The target is the killer protein from Gammaproteobacteria. The site on it spans a helical face and a run of strands leading to the chain's end, and the binder is a 94-residue minibinder.

Target sequence: MSGIQAKHQRKLRMQLTAIDTAQEIDDINLPSFKLHHLKGNRDGIWSITVNGNWRITFEFIDGNAYILNYEDYH

Starting binder: QIPEVVLTEDLRGLPIAVRSRLDPDTGRPSISSEPLGRLTARSREYFKQFSLFLILEFDESIEALRAARTEEALAREVRGVVARALAEVERRFQ

Co-folded model of the target and the binder:
């Protein structure tokens, strides 16, 4: 349990750092992040997976991420 | 039906809303924030940093959030998360 939580927090911090420093969306496109667009009426919203069903979604406009949402999704 | 906490805060002159929900069926929490005013280049940076710290602080509080048995307890935990994220922004930009 604690090893899983530490691994989760480490990846979360890596992802937030990537979002913080990105100048273009591809800077966030690391293999373990599973970066993708959401579909349907959420077109233009990006998603990355932290661990399990936890994900961060965000808009990425002019080199900046914003409207971040963090959720345990299934 | 899903318990939701909505807080309005002042982020260095930018009014913002923070929303947190705890799904009553699954216990799955979420958090997000949105600006309630116009973003300038400066306030956009404050908002981005706040959003990042908010996620970190929320993640560290997940067990406490899941343990909340009332909307009052959930609101108390969310207020704590928000306060710590605001403090981190102030430290960053002081």

All structures and outcomes here are computed predictions, not measurements. Each step makes replacements in the binder and is compared with the baseline, the best design up to that point.

What do p.Ile31Thr, p.Pro35Gly, p.Phe47Leu and p.Phe58Tyr do together? Ile31 makes a backbone hydrogen bond with target Tyr70, Pro35 and Phe47 graze target Ile67, and Phe58 rests against target Trp54 and Tyr70.

Result: The model finds binding far less likely, and the set is dropped. It cannot place this variant reliably, so contacts offer no explanation.

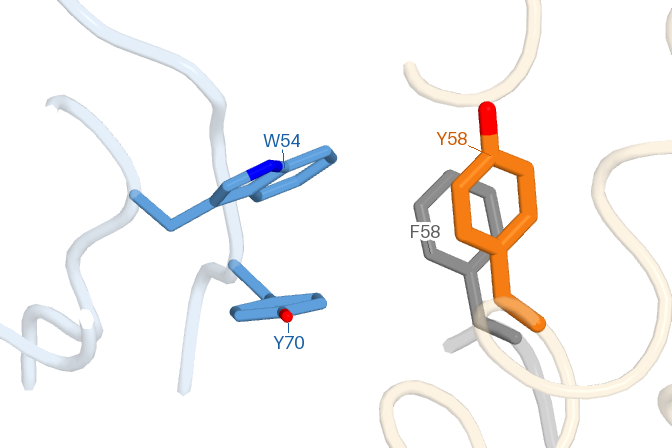
p.Phe58Tyr overlaid on the earlier pose near target Trp54 and Tyr70, with the old side chain gray, the new one orange and target residues blue. Here and below, any dashes link polar atoms that lie close in one sampled model; the text goes by what most predictions agree on, which may be fewer bonds.

How about p.Leu52Glu, p.Ile55Val, p.Asp59Ser and p.Glu60Ala? On the target, Leu52 touches Leu16, Ile19 and Asp20, while Ile55 touches Leu12, Leu16, Leu68 and Tyr70. Asp59 hydrogen-bonds to target His8 and Tyr70, and Glu60 forms a salt bridge with target Arg13.

Result: This variant is much less likely to bind, by the model, and is discarded. Glu52 puts a negative charge beside target Asp20, and Ser59 trades the aspartate's hydrogen bonds for ones to target Gln5 and Gln9. Either could contribute.

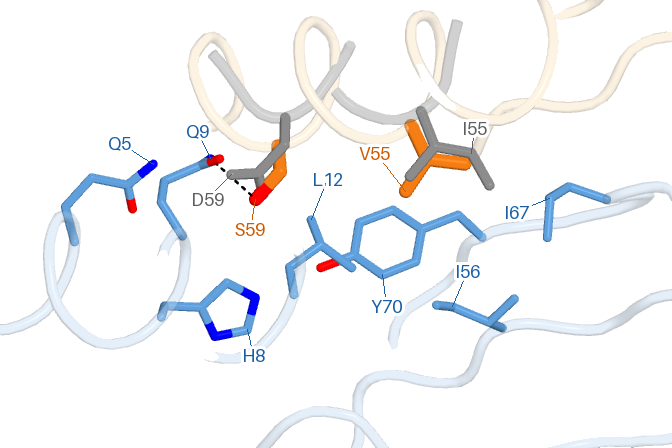
p.Asp59Ser and p.Ile55Val among target Gln5, His8, Gln9, Leu12 and Tyr70.

What follows from p.Arg28His, p.Ser33Trp, p.Asp59Leu and p.Glu60Gln? Arg28 and Glu60 pair with the opposite charges of target Asp72 and Arg13. Ser33 brushes target Ile67 and Leu68, and Asp59 bonds to target His8 and Tyr70.

Result: The predicted likelihood of binding falls sharply, and the baseline stands. No dependable pose emerges. Removing so many charged side chains may matter, but no replacement can be singled out.

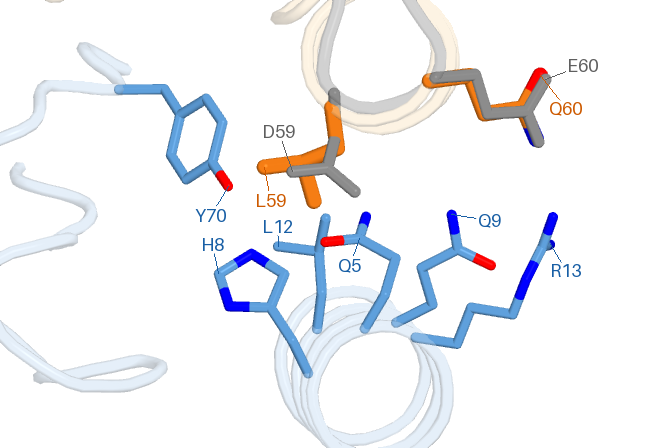
p.Asp59Leu and p.Glu60Gln overlaid on the earlier pose near target His8, Arg13 and Tyr70.

What happens with p.Leu52Lys, p.Ile55Val, p.Glu60Ala and p.Glu88Arg? Leu52 and Ile55 share target Leu16, with Leu52 also beside target Asp20. Glu60 pairs with target Arg13, and Glu88 has no lasting contact.

Result: By the model, this design is more likely to bind, and it becomes the baseline. Lys52 lies against target Leu16 and forms a salt bridge with Asp20, plausibly suiting a spot where a greasy surface meets an acid. Val55 reaches target Ile67, while Ala60 and Arg88 hold no contact. Binder Ser33 and Ser51 gain hydrogen bonds to the backbone of target Leu68 and Ile67, respectively. The credit belongs to the set.

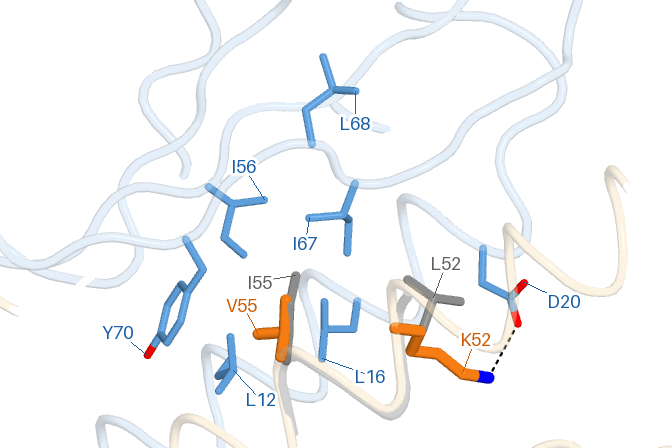
p.Ile55Val and p.Leu52Lys with target Leu12, Leu16, Asp20, Ile67 and Tyr70.

How do p.Ser30His, p.Ser33Phe, p.Val55Phe and p.Arg66Glu fare? Ser30 touches target Glu71, Ser33 pairs with the backbone of target Leu68, Val55 nestles among target Leu12, Leu16, Ile67 and Tyr70, and Arg66 bridges to target Asp72.

Result: Binding becomes far less likely in the model, so none is kept. His30 gains a hydrogen bond to target Glu71, but the bond at position 33 and the bridge at 66 vanish. Phe55 leaves the target's leucines, perhaps because its ring is too bulky there.

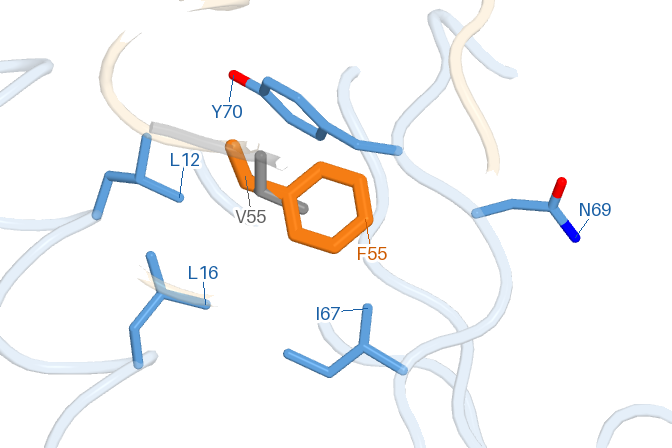
p.Val55Phe with target Leu12, Leu16, Ile67, Asn69 and Tyr70.

What does p.Ser51Asn do alone? Ser51, in the binder's first helix, touches target Ile67 and hydrogen-bonds to its backbone.

Result: The model rates it far less likely to bind, and serine stays. Asn51 still touches Ile67 but lacks the hydrogen bond. Binder Ser33 loses its backbone pairing and Lys48 its salt bridge with target Asp20, suggesting that the larger side chain unsettles a close fit.

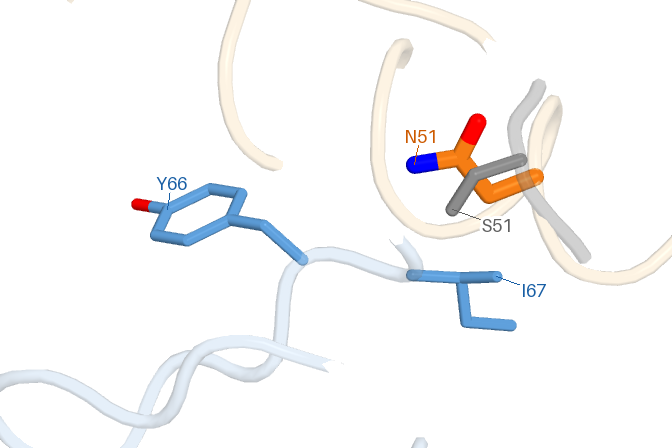
p.Ser51Asn beside target Tyr66 and Ile67.

And p.Gln49Ile? Gln49, on the same helix, hydrogen-bonds to target Asp20.

Result: Predicted binding is less likely, and glutamine remains. Isoleucine's side chain cannot donate a hydrogen bond and finds no lasting contact, which probably explains the cost.

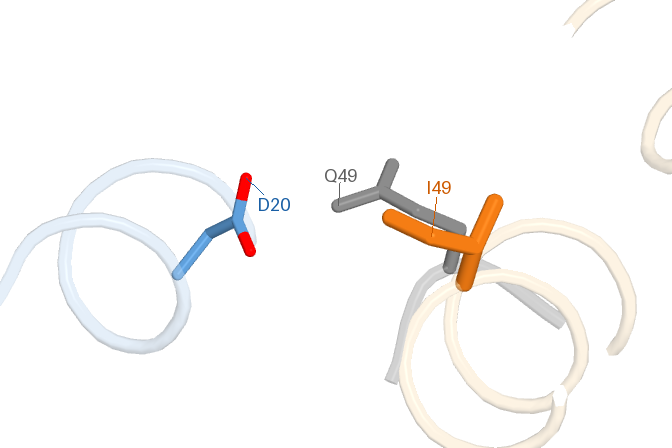
p.Gln49Ile near target Asp20.

What comes of p.Asp59Met? Besides bonding to target His8 and Tyr70, Asp59 lies against target Leu12.

Result: This design is far less likely to bind, by the model, and is set aside. Met59 touches target His8, Leu12, Trp54 and Tyr70 and makes a backbone hydrogen bond to target Gln5. Broader packing apparently cannot make up for the carboxylate's hydrogen bonds.

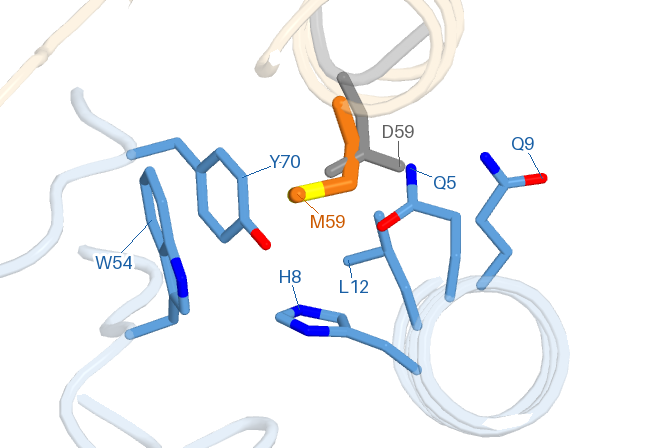
p.Asp59Met among target Gln5, His8, Leu12, Trp54 and Tyr70.

What about p.Pro29Lys, p.Lys48Arg, p.Lys52Arg and p.Arg66His? Pro29 touches target Trp54 and pairs with the backbone of target Asp72. Both lysines bridge to target Asp20, and Arg66 to Asp72.

Result: The modelled chance of binding drops steeply, leaving the baseline unchanged. Lys29 keeps proline's contacts and both new arginines still reach Asp20, but the pose shifts. Arg52 leaves target Leu16, His66 has no partner, binder Gln49 loses its bond to Asp20, and binder Asp59 its bond to target His8. Preserving charge near Asp20 seems insufficient.

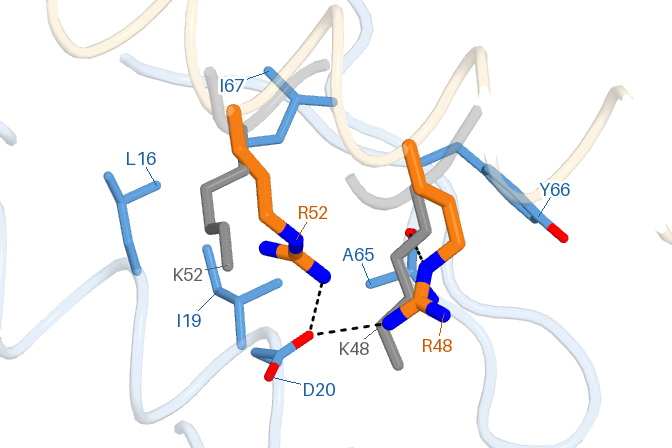
p.Lys48Arg and p.Lys52Arg with target Leu16, Asp20 and Tyr66.

What is the effect of p.Pro24Arg? Pro24 sits in a binder loop with no steady hold on the target.

Result: The model makes binding more likely, and the replacement joins the baseline. Arg24 has no steady contact either, so the interface does not explain the gain. A change in loop flexibility or overall charge is possible.

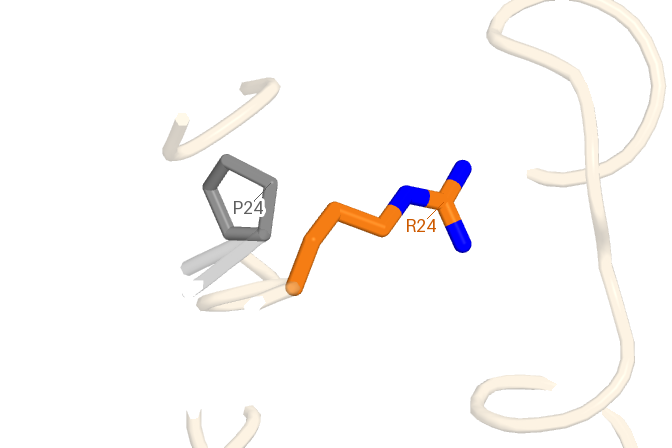
p.Pro24Arg, with no target residue near enough to draw.

How does the binder take p.Lys52His, p.Val55Ile, p.Glu71Arg and p.Arg88Ala? Lys52 spans target Leu16 and Asp20, and Val55 meets target Leu12, Leu16, Ile67 and Tyr70. Binder Glu71 and Arg88, in the second helix, make no regular contact.

Result: It is much less likely to bind in the model, and the set is rejected. Ile55 keeps valine's partners, but His52, shorter than lysine and mostly uncharged, loses the salt bridge. That is a plausible cause, as is the loss of binder Ser33's backbone pairing.

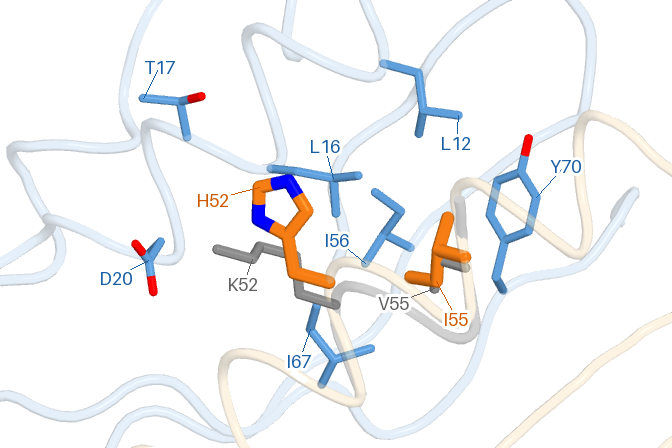
p.Val55Ile and p.Lys52His with target Leu12, Leu16, Asp20, Ile67 and Tyr70.

What does p.Ser32Val change? Ser32, on the binder strand facing the site, lies against target Asn69.

Result: By the model, binding is less likely, so serine is retained. Val32 touches the same residue, leaving the reason unclear, though a small polar side chain may suit the neighboring amide better.

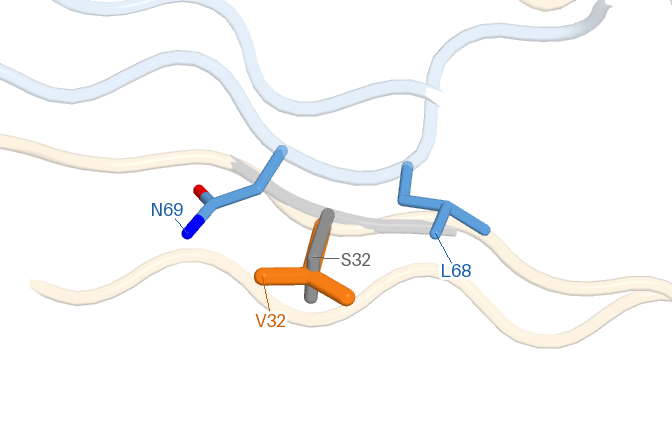
p.Ser32Val beside target Leu68 and Asn69.

What of p.Ile31Met, next door? Ile31 pairs with target Tyr70 through its backbone.

Result: The variant is predicted to be less likely to bind and is not carried forward. The backbone bond survives, so contacts do not account for the decline. Isoleucine's branched shape may support the strand better.

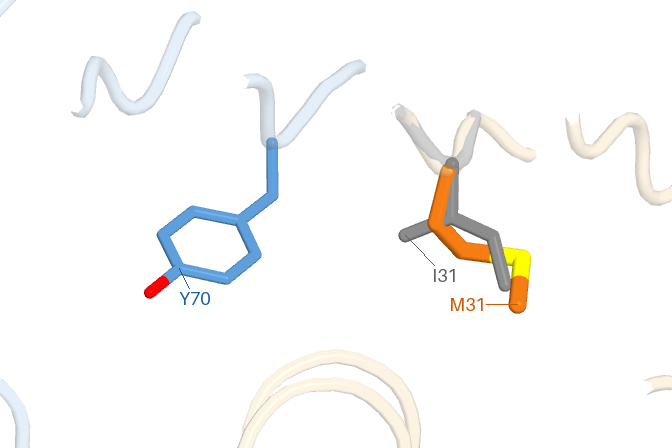
p.Ile31Met beside target Tyr70.

And p.Ile31Arg? This puts a charged side chain on the same residue that pairs with target Tyr70.

Result: Binding is far less likely by the model, and Ile31 stays. No trustworthy pose is found. Taken with the threonine and methionine variants, this suggests a preference for a side chain that is both branched and hydrophobic.

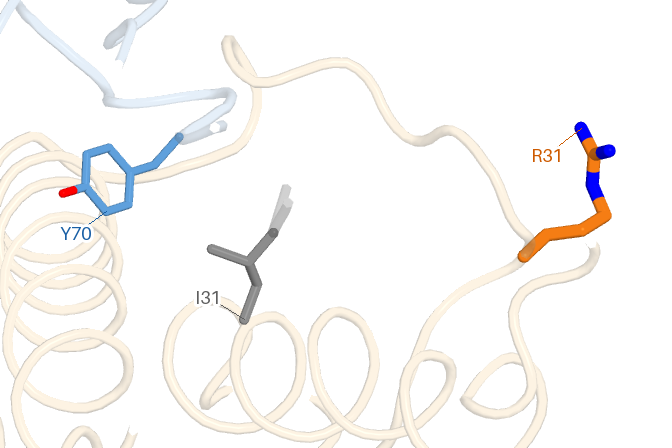
p.Ile31Arg overlaid on the earlier pose near target Tyr70.

Where does p.Asp59Pro lead? Asp59 bonds to target His8 and Tyr70 from within the binder's first helix.

Result: The model judges binding much less likely, and aspartate is kept. Pro59 touches target Gln9 and Tyr70 without hydrogen-bonding to either, and it may distort the helix. Like serine, leucine and methionine, it lacks the carboxylate this spot appears to need.

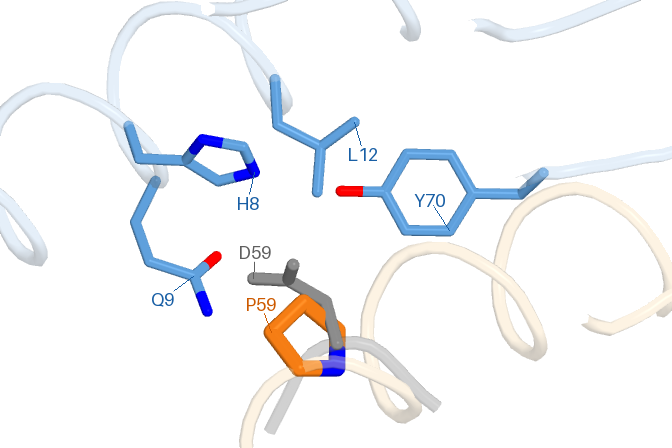
p.Asp59Pro among target His8, Gln9, Leu12 and Tyr70.

What happens with p.Pro29Ile? Pro29 rests on target Trp54 and makes a backbone hydrogen bond with target Asp72.

Result: This design is more likely to bind, by the model, and is the new baseline. Ile29 keeps those contacts. Binder Arg28 moves onto target Tyr73, and binder Lys48 engages target Asn64 and Tyr66. Isoleucine favors strands and probably steadies the pairing while offering Trp54 a hydrophobic surface.

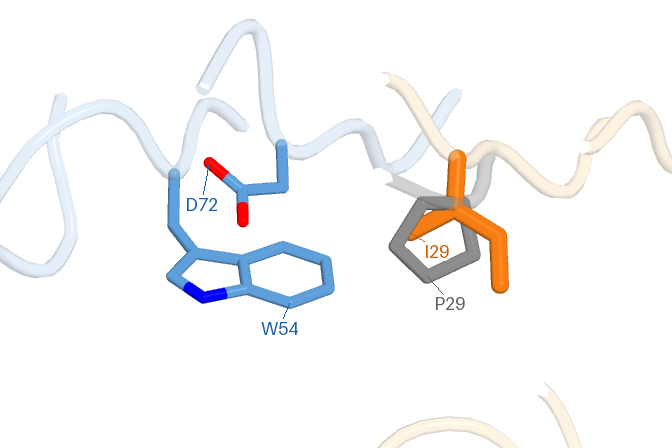
p.Pro29Ile with target Trp54 and Asp72.

How do p.Thr26Val, p.Gly27Tyr, p.Ile29Tyr and p.Ser32Phe play out? Thr26 and Gly27 skim target His74, Ile29 meets target Trp54 and Asp72, and Ser32 touches target Asn69.

Result: The predicted chance of binding is far lower, and the baseline holds. Tyr27 now lies against target His74 and Phe32 reaches target Leu68, but Tyr29 loses Trp54. That loss or crowding by the new rings could be responsible.

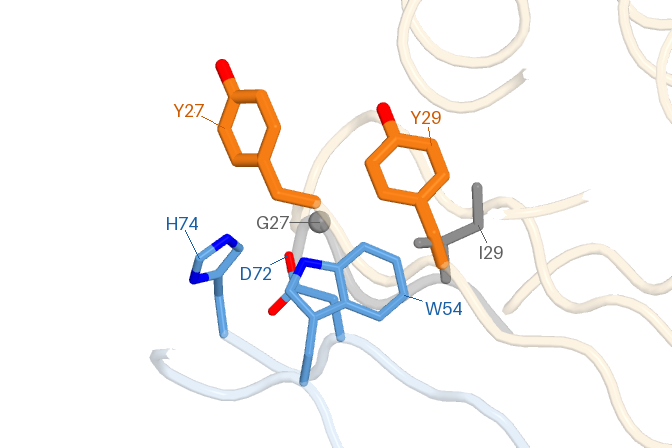
p.Ile29Tyr and p.Gly27Tyr with target Trp54, Asp72 and His74.

What does p.Leu56Glu bring? Leu56, in the first helix, leans on target Arg13 and Leu16.

Result: The model finds binding about as likely as before, and leucine stays. Glu56 keeps touching Leu16 but forms no salt bridge with Arg13, so the position seems to tolerate a charge without profiting from it.

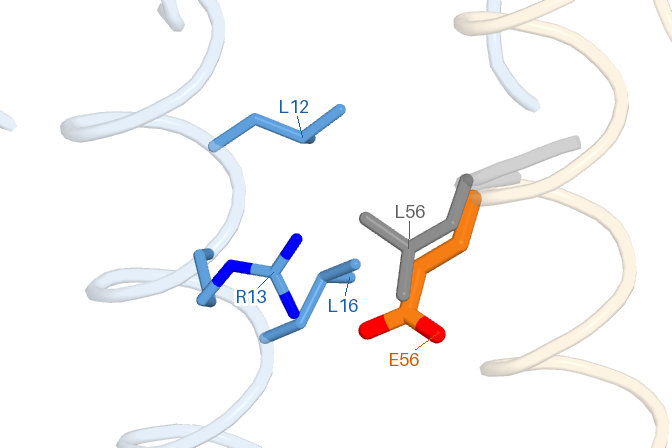
p.Leu56Glu near target Leu12, Arg13 and Leu16.

The best design carries p.Pro24Arg, p.Pro29Ile, p.Leu52Lys, p.Ile55Val, p.Glu60Ala and p.Glu88Arg. By the model, it is far more likely to bind than the start, and its interface is confidently predicted.

Final binder: QIPEVVLTEDLRGLPIAVRSRLDRDTGRISISSEPLGRLTARSREYFKQFSKFLVLEFDASIEALRAARTEEALAREVRGVVARALARVERRFQ

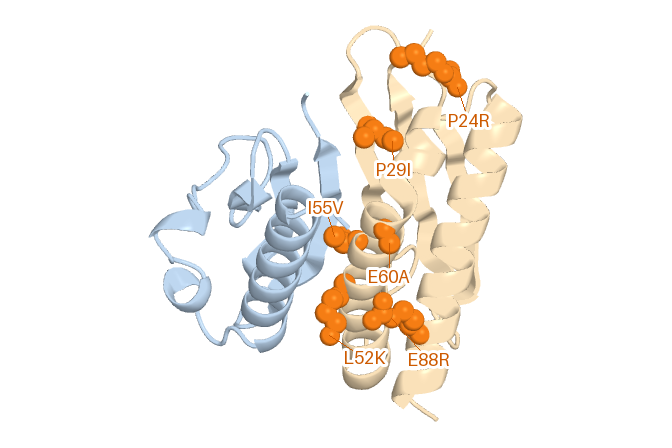
The whole final complex, with the target pale blue, the binder pale orange and side chains that differ from the start as orange spheres.

What does this target want from a binder? The predictions favor a strand whose positions 29, 31 and 33 pair with the backbone of target Asp72, Tyr70 and Leu68, with isoleucine at 29 and 31 and serine at 32. Beside it, they favor a helix with Asp59 bonding to target His8 and Tyr70, a small Ser51 against target Ile67, and Gln49 and Lys52 meeting target Asp20. Val55 covers the target's hydrophobic patch, Phe58 and Ile62 sit against target Trp54, and Arg66 pairs with target Asp72, although none of these four, nor Lys52, is tested alone. Arg24 in the loop is favored for reasons the contacts leave open.

The predictions argue against replacing Asp59, enlarging Ser51, putting a charge at 31 or making position 49 hydrophobic. More tentatively, since the evidence comes from combined replacements, they disfavor an acid facing target Asp20 and bulky rings along the strand or at 55.